# Editing a nanobody against a spore coat protein U/FanG domain-containing protein

The target is a spore coat protein U/FanG domain-containing protein: MVSAPPRRRRGWALALLACALAHASDGRAETVTQVLTVRAAITPGCWFGTSRTPLLSLGTIDFGTVPRLDKDVKTKSSVGAGTIVMTCTPGTQFRVDINDGSNTSGMLMWYSGRQLKHAASGNVLKYDLYRDSGYSQRWGTGGEGVQMTATGGPVELPVYAKLQSTTTQPTPGVYTDDLIVTVYY

The starting binder is a nanobody of 121 residues: QVQLVETGGGLVQPGGSLRLSCTASGFNLEDFQMHWVRQAPGKGLEWLSSIDNFGVFTSYADSVKGRFTISRDNAKNTLYLQMNSLQPDDTAVYFCARRGWGNSEYLKIYWGQGTQVTVSS

Structure prediction before any mutation:
């Protein structure tokens, strides 16, 4: 109910104006100033390849020419030929998943591995991908993914591939599979 | 606990359509390839279709190719089977299925209780 403002606030404002005019009257040029805020925000990120050169394809893992498939054939990816190269902001935790491939079928419901397919015949060969040089830890999705913490530079993640032997020689031809690599961060 | 629940079955006339749903709980559907299978009365399991974890790659048994369409909605943790041009031979219990984790060919297969589809005039 009493709404009288403090008398000192009005006197203080007039004194501040008087000081500003005194500085401007000392024969110096008049000035106008405004504040400009400069800011940047840094956010976590991951890219295939280097941070400025995203890859459109990771290349191909090739078992080569296989004249006999009476024992398993093992190979390892290289950069530009299946090795996954990741660059992430330092400290970013990420997981790299590889799907089960393009040759899905009812056999894959009971068989945990992957298939190469000869398109013309529909014949298949069993293979799989591994996270380790011992070919023992399957590289898949979720719990079968590769999880790491980024250090900031490019990280090379080689892919270990094993083509399973057969008891009967397969039909000659080229057998392929397409894979999707996904990074979660 | 991993659980799959199939719904959307029923009685339909020949030439009709149904859409089956499979709702997953206890796991993230996006981490798995998924399958539809069926079992007709007195018959074994028949594989129908498979779909990869993102829906980029699909495959179908010859018996249903062109009539059935597998799809998924990972945000809803749900798998679908659109069935068109249904015939009496499509009468069966329909199941969705997921493989277990691991690097062994002796993996557990998870399936639901199934949903009955009956095609008769």
């Amino acid at each position: 109910m009493v709404s009288a403002p403090p008398r000192r606030r009005r006197g203080w404002a007039l004194a501040l104006l008087a000081c500003a005019l005194a500085h401007a009257s000392d024969g110096r040029a008049e000035t106008v100033t405004q504040v400009l805020t400069v800011r940047a925000a840094i956010t976590p990120g991951c890219w295939f390849g280097t941070s400025r050169t995203p890859l459109l394809s990771l290349g191909t893992i090739d078992f080569g020419t296989v004249p006999r498939l009476d024992k398993d054939v093992k190979t390892k990816s290289s950069v530009g030929a299946g090795t996954i190269v990741m660059t992430c902001t330092p400290g970013t935790q990420f997981r790299v998943d590889i799907n089960d491939g393009s040759n899905t079928s009812g056999m894959l419901m009971w068989y945990s591995g992957r298939q190469l397919k000869h398109a013309a015949s529909g014949n298949v060969l069993k293979y799989d991908l591994y996270r380790d040089s011992g070919y023992s830890q399957r590289w898949g999705t979720g719990g079968e993914g590769v999880q790491m913490t980024a250090t900031g530079g490019p990280v090379e993640l080689p892919v270990y591939a094993k083509l399973q032997s057969t008891t009967t020689q397969p039909t000659p031809g080229v057998y392929t599979d397409d894979l999707i690599v996904t990074v979660y961060y | 606990q991993v659980q799959l629940v199939e719904t959307g079955g029923g009685l339909v006339q020949p030439g009709g359509s149904l859409r089956l749903s499979c709702t997953a709980s206890g796991f993230n559907l996006e981490d798995f390839q998924m399958h539809w299978v069926r079992q007709a009365p007195g018959k074994g399991l028949e594989w129908l279709s498979s779909i990869d974890n993102f829906g980029v790659f699909t495959s179908y048994a010859d018996s249903v190719k062109g009539r059935f369409t597998i799809s998924r909605d990972n945000a809803k943790n749900t798998l679908y089977l659109q069935m068109n041009s249904l015939q009496p031979d499509d009468t069966a219990v329909y199941f969705c299925a997921r493989r277990g984790w691991g690097n062994s060919e002796y993996l557990k297969i998870y399936w639901g209780q199934g949903t009955q589809v009956t095609v008769s005039s």

Numbering runs sequentially along each chain, with no antibody scheme. Every structure and binding outcome here is computed, not measured.

The site on the target is mostly loops. A short helix offers the hydrophobic L108, M109 and W110, flanked in sequence by a polar stretch from N99 to S105 and by Y111, S112 and G113. The target also contributes a loop carrying R138, T141 and E144, along with R95, D97, I180 and Y184. The binder meets this surface with part of its framework and its three variable loops, CDR1, CDR2 and CDR3.

Each candidate is made from the working design, meaning the best so far, and is judged against it.

## D52E and F57T

Together, D52E and F57T likely make the nanobody a tighter binder than the starting design. Both sit in CDR2. The longer glutamate keeps the hydrogen bond to target N99 and also reaches I180, while threonine gives up the phenylalanine's packing against target G101, S102, D178 and I180. Nearby, binder Q33 gains hydrogen bonds to target T104 and the G101 backbone, as binder S59 loses its bonds to T104. A better polar fit may outweigh the lost ring, though neither edit can be credited alone. Both are carried forward.

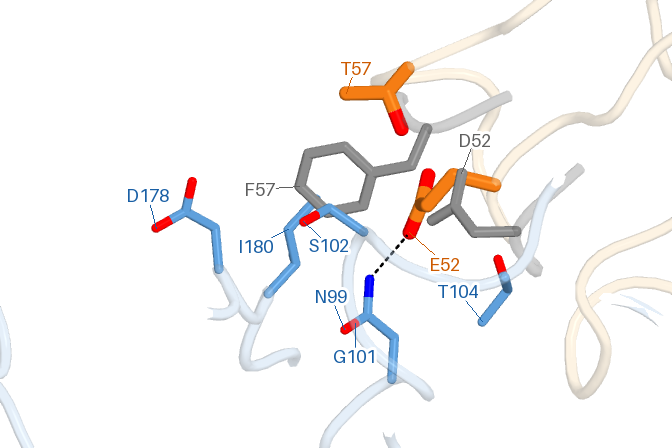
D52E and F57T near target N99, G101 and I180, with old side chains gray, new ones orange and target residues blue. Only one of the repeated predictions is pictured each time, with dashes for its possible hydrogen bonds; the text counts only contacts that most of the models share.

## F54M, L107Q and I109M

F54M, L107Q and I109M leave the predicted hold on the target far looser. In CDR2, position 54 goes from packing against target T182 to grazing it. In CDR3, position 107 loses its packing with target Y111 and S112, and position 109 leaves target W110. The whole binder shifts, and its H35 and V37 come away from target M109. Disturbing the hydrophobic contact with the helix is a plausible cause. The working design stands.

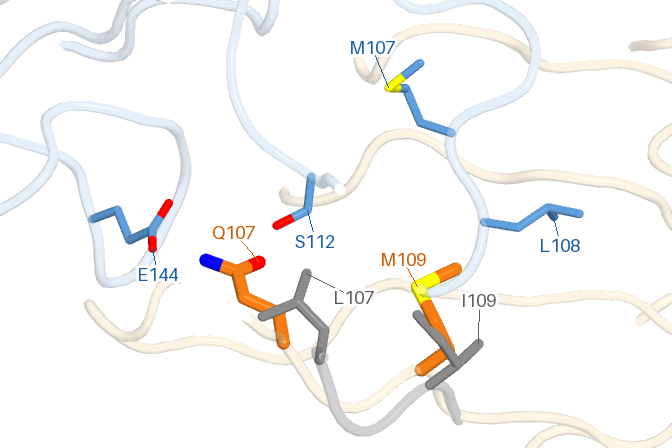
L107Q and I109M near target M107, L108 and S112, with the old binder laid onto the new pose.

## S50G

The S50G variant is predicted to engage the target much less strongly than the working design. This CDR2 serine only brushes target T104 and S105, yet with glycine the binder cannot be placed reliably. Such light contacts do not explain the loss, though added backbone flexibility might. The edit is dropped.

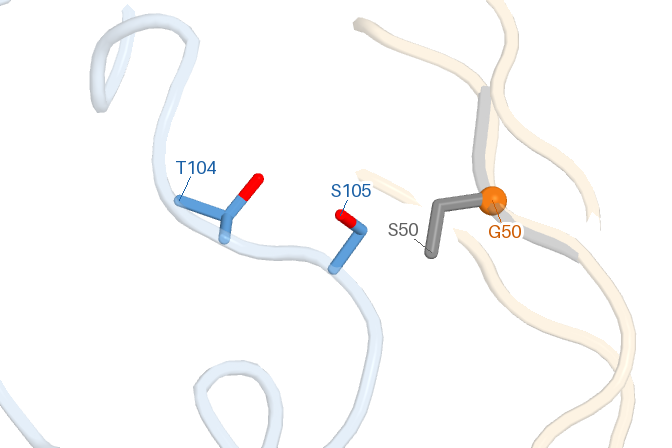
S50G beside target T104 and S105, with the variant laid onto the earlier pose.

## S59N and L107I

One would expect the variant with S59N and L107I to bind more weakly than the working design. The new CDR2 asparagine gains a hydrogen bond to target T104, while isoleucine keeps the leucine's contact with target S112 but loses Y111. Binder Q33 loses its bonds to target G101 and T104, and binder E52 leaves target I180. Positions 33 and 59 may compete for T104, so a new hydrogen bond need not be a net gain. Neither edit is kept.

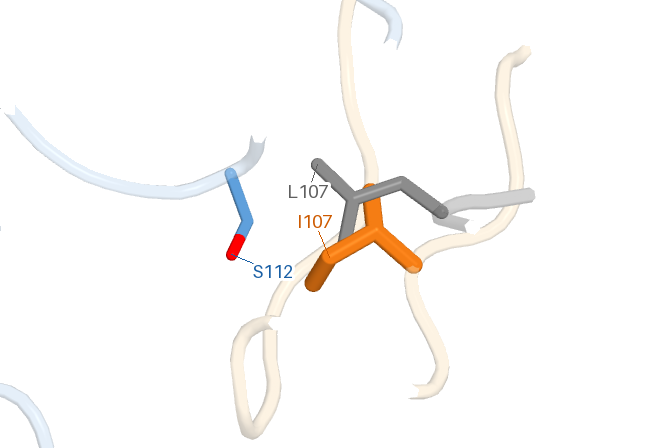
L107I beside target S112, with the old binder laid onto the new pose.

## N53S

N53S likely makes the nanobody a far looser binder. The CDR2 asparagine has only glancing contact with target N99 and T141, and the serine variant has no dependable bound structure. Asparagine may help shape its own loop, but the contacts offer no explanation. N53 stays.

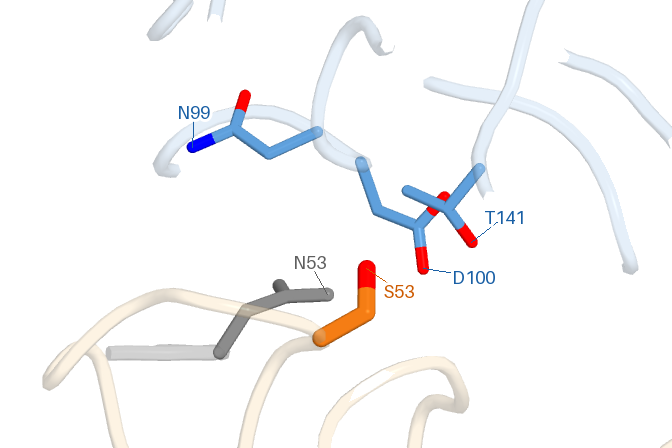
N53S near target N99, D100 and T141.

## S50E, F54V and L107G

S50E, F54V and L107G leave the modelled hold tighter than that of the working design. Where serine hardly reaches, glutamate packs against target T104 and S105 and hydrogen-bonds to T104; a carboxylate is a good acceptor for such a polar loop. The other edits reduce contact: V54 only skims target T182 and Y184, and G107 gives up the packing against target Y111 and S112. The visible gain is at position 50, although this candidate cannot separate the edits. All three enter the working design.

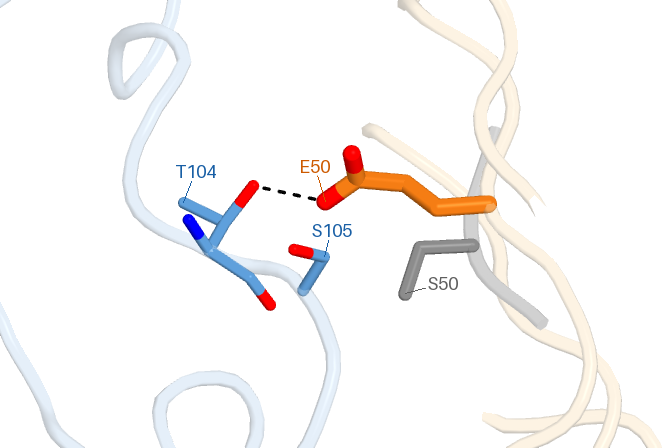
S50E beside target T104 and S105.

## D31I, R99S and G102D

The variant with D31I, R99S and G102D is computed to engage the target far less strongly, and it finds no convincing placement. In the working design, binder D31 in CDR1 forms a salt bridge with target R95. Binder R99 in CDR3 forms another with target D100 and hydrogen-bonds to the target backbone at M109, Y111 and G113. The edits remove both charges and put an aspartate near the acidic target E144. Any of these could hurt, and none is kept.

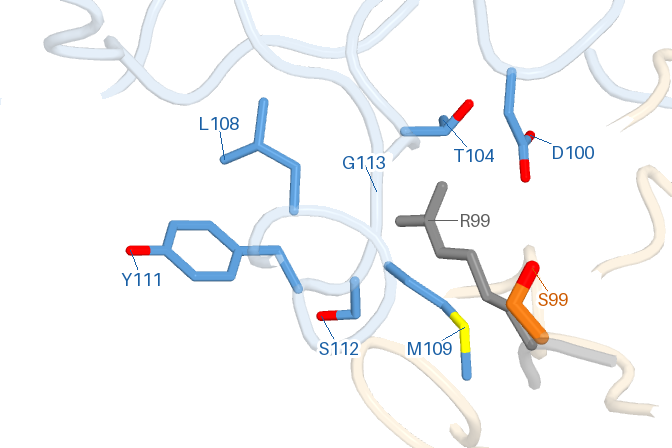
R99S near target D100, M109, Y111 and G113, with the variant laid onto the earlier pose.

## R99V and Y106W

With R99V and Y106W, one would expect much weaker binding. No trustworthy complex emerges. Valine has neither the reach nor the charge to pair with target D100, and tryptophan adds bulk where the CDR3 tyrosine rests against target S112. Losing the arginine is a likely cause, though the tryptophan may contribute. Both edits are set aside.

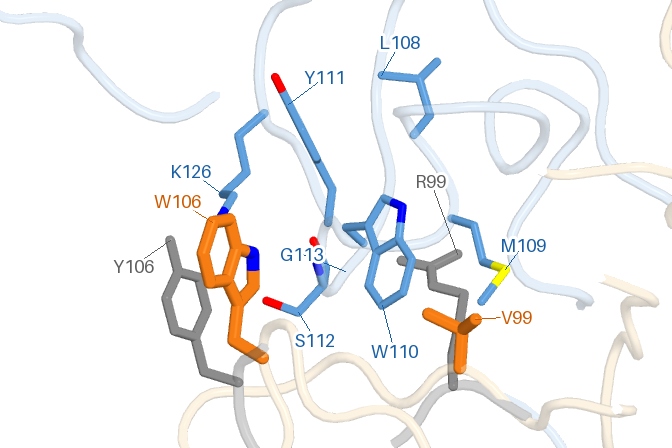
R99V and Y106W near target M109, S112 and K126, with the variant laid onto the earlier pose.

## Y106K

Y106K likely makes the binder neither tighter nor looser. Tyrosine packs against target S112, whereas lysine only grazes it. That suggests this ring contributes little, and that a visible contact can be dispensable. The working design keeps Y106.

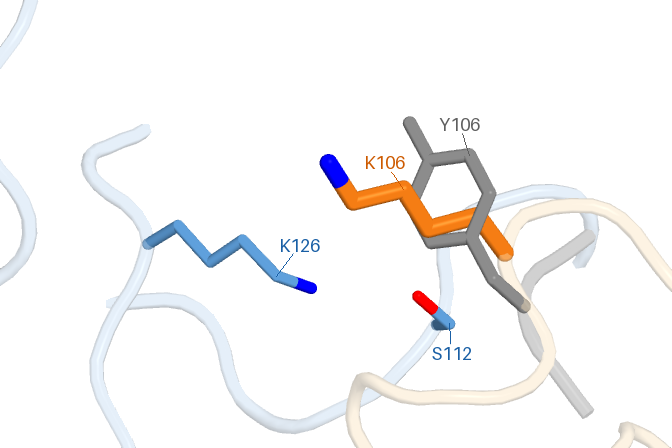
Y106K near target S112 and K126.

## E50S

E50S leaves the predicted hold looser. Restoring serine removes the hydrogen bond to target T104 and the close packing with T104 and S105, and binder E52 also loses its bond to target N99. This single reversal isolates position 50: glutamate is favored here, probably because it is long enough to reach the loop. E50 stays.

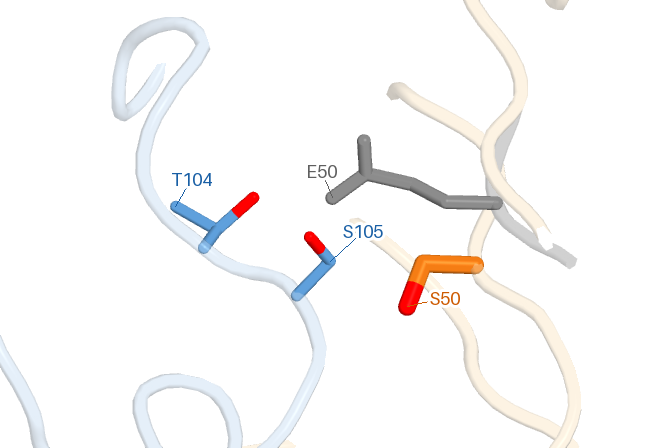
E50S beside target T104 and S105.

## Q33R

The Q33R variant is predicted to engage the target less strongly than the working design. The CDR1 glutamine hydrogen-bonds to target T104 and the backbone of D100 and G101. Arginine keeps the T104 and G101 bonds and forms a salt bridge with D100, while binder W101 moves from target E144 to R138. These contacts do not clearly explain the decline. One possibility is that D100, already paired with binder R99, cannot offset the cost of burying another positive charge. Q33 is retained.

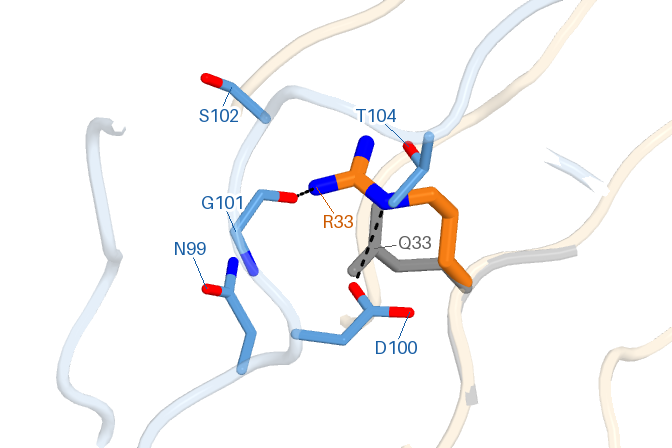
Q33R near target D100, G101 and T104.

## K108V

One would expect the K108V variant to bind more tightly than the working design. Neither side chain at this CDR3 position makes lasting contact with the target, so the interface gives no direct reason. The branched valine might steady the loop, or removing a positive charge might help. The edit is carried forward.

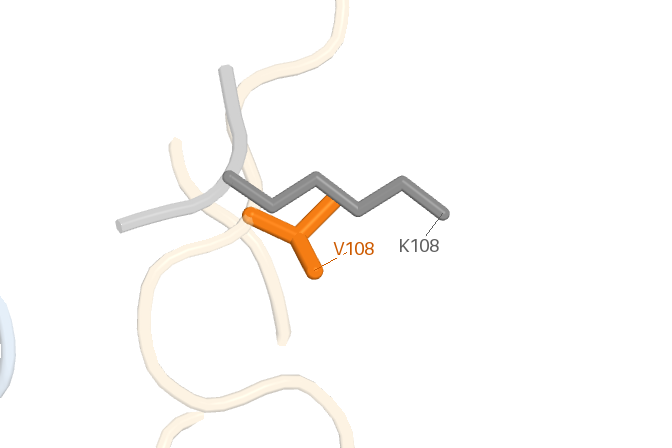
K108V, with no target residue close enough to be drawn.

## D31I and N103D

D31I and N103D likely make the nanobody a much looser binder. Isoleucine keeps the backbone hydrogen bond to target T141, packs against T141 and Y184, and removes a negative charge near target D97, all of which looks harmless. In CDR3, however, N103 packs against target R138 and makes backbone-mediated hydrogen bonds with R138 and E144. Aspartate loses these and sets its charge beside E144. That mismatch seems the likelier cause, though the edits are not separated. Neither is kept.

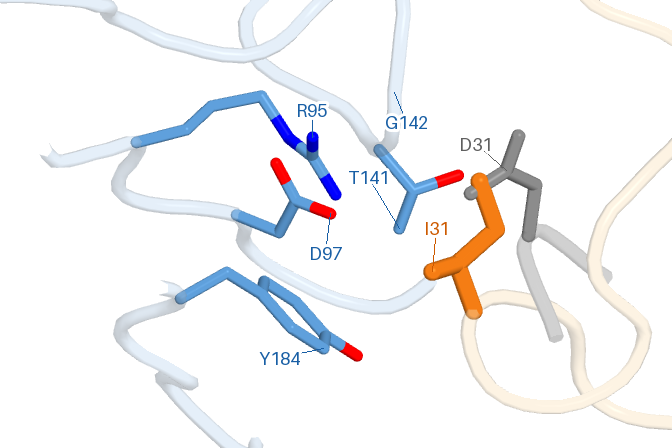
D31I near target R95, D97, T141 and Y184.

## R99E

R99E leaves the computed hold far looser, with no reliable bound arrangement. The arginine pairs with target D100, lies against S112 and donates hydrogen bonds to the backbone of Y111 and G113. Glutamate cannot donate those bonds and would be expected to repel D100. This single edit shows that position 99 matters in its own right, and R99 stays.

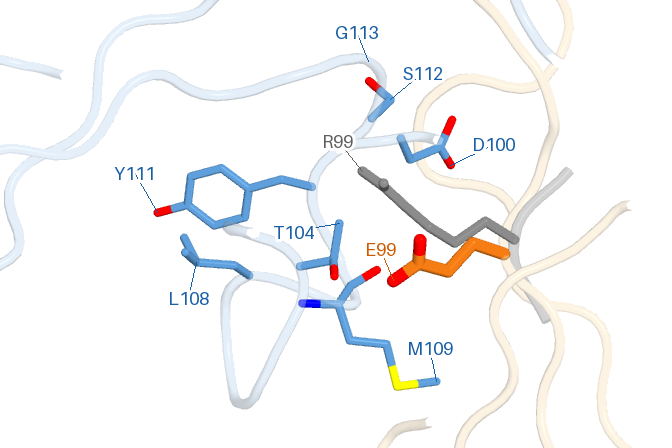
R99E near target D100, Y111, S112 and G113, with the variant laid onto the earlier pose.

## E52D, R99G and G102P

The variant with E52D, R99G and G102P is modelled as engaging the target far less strongly, and its position is uncertain. Aspartate shortens the side chain that reaches target N99 and I180. Glycine removes the partner of target D100, and proline constrains a backbone that hydrogen-bonds to target E144. The blame cannot be divided, but the result fits the other losses of binder R99. The working design is unchanged.

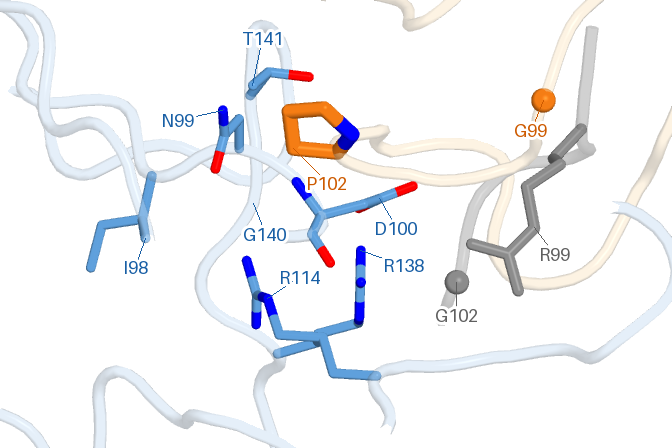
R99G and G102P near target D100, R138 and T141, with the variant laid onto the earlier pose.

## W101F and I109T

One would expect W101F and I109T together to weaken binding. Both CDR3 positions keep their partners, 101 against target E144 and 109 against target W110, so the pattern of contacts says little. Phenylalanine offers less surface than tryptophan, and threonine is smaller and more polar than isoleucine, which may make the same contacts worth less. Both edits are dropped.

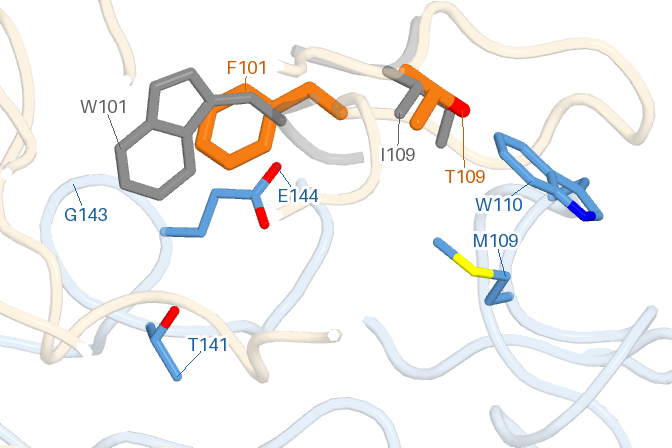
W101F and I109T near target M109, W110 and E144.

## E50S, W101Y and N103S

E50S, W101Y and N103S likely make the nanobody a looser binder. Tyrosine still lies against target E144 and adds hydrogen bonds to the target backbone at T141, G143 and E144. The serines, however, give up the bonds from position 50 to target T104 and from position 103 to target R138 and E144. Since E50S is unfavorable alone, the value of the tyrosine remains open. None of the edits is kept.

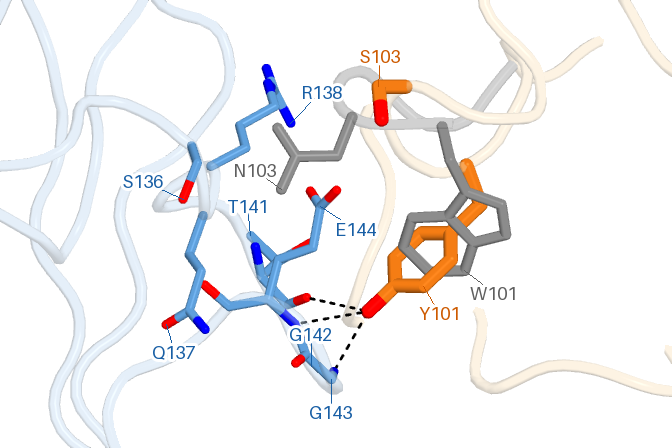
W101Y and N103S near target R138, T141, G143 and E144.

## Q33H, V54W and N103E

Q33H, V54W and N103E leave the predicted hold far looser. Histidine keeps the hydrogen bond to target T104 but loses the one to the D100 backbone. Tryptophan spreads across target D97, N99, T141, I180, T182 and Y184, where valine only brushes Y184. Glutamate at 103 loses the contacts with target R138 and E144. Repulsion from E144 or crowding by the tryptophan could be responsible, and the broader contact does not rescue the candidate. These edits are also dropped.

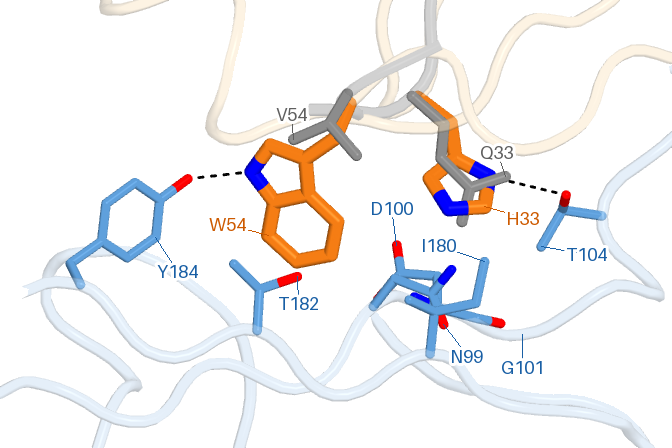
Q33H and V54W near target D100, T104, I180 and Y184.

## The final design

The best design carries S50E, D52E, F54V, F57T, L107G and K108V. It is predicted to bind far more tightly than the starting nanobody, and its interface is modelled with confidence.

Its sequence is: QVQLVETGGGLVQPGGSLRLSCTASGFNLEDFQMHWVRQAPGKGLEWLSEIENVGVTTSYADSVKGRFTISRDNAKNTLYLQMNSLQPDDTAVYFCARRGWGNSEYGVIYWGQGTQVTVSS

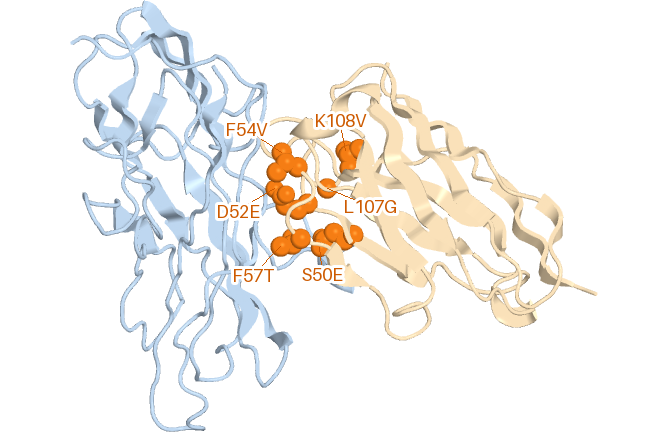
The whole final complex, with the target pale blue, the binder pale orange and side chains that differ from the start as orange spheres.

## What this target wants from a binder

The predictions favor arginine at binder position 99, where its length, charge and hydrogen-bond donors suit target D100 and the backbone around Y111 and G113. Every candidate that replaces it fares far worse. Along the target's polar loop, they favor binder Q33 and E50 at target T104, and binder E52, introduced together with T57, at target N99 and I180.

The favored designs cover target M109 and W110 with binder H35, V37, L45, W47, I109 and W111, a largely hydrophobic and aromatic surface. At target R138 and E144, they offer a large ring at 101, glycine at 102 and a neutral asparagine at 103, although that evidence comes from combined edits. Small residues are accommodated at binder positions 54 and 107, lysine is tolerated at 106, and valine is preferred to lysine at 108 despite making no steady contact.

The predictions argue against glycine at binder position 50, serine at 53 and arginine at 33. Less directly, they also argue against acidic residues at 102 or 103, close to target E144, and against edits that pull the binder's hydrophobic surface away from the target's helix.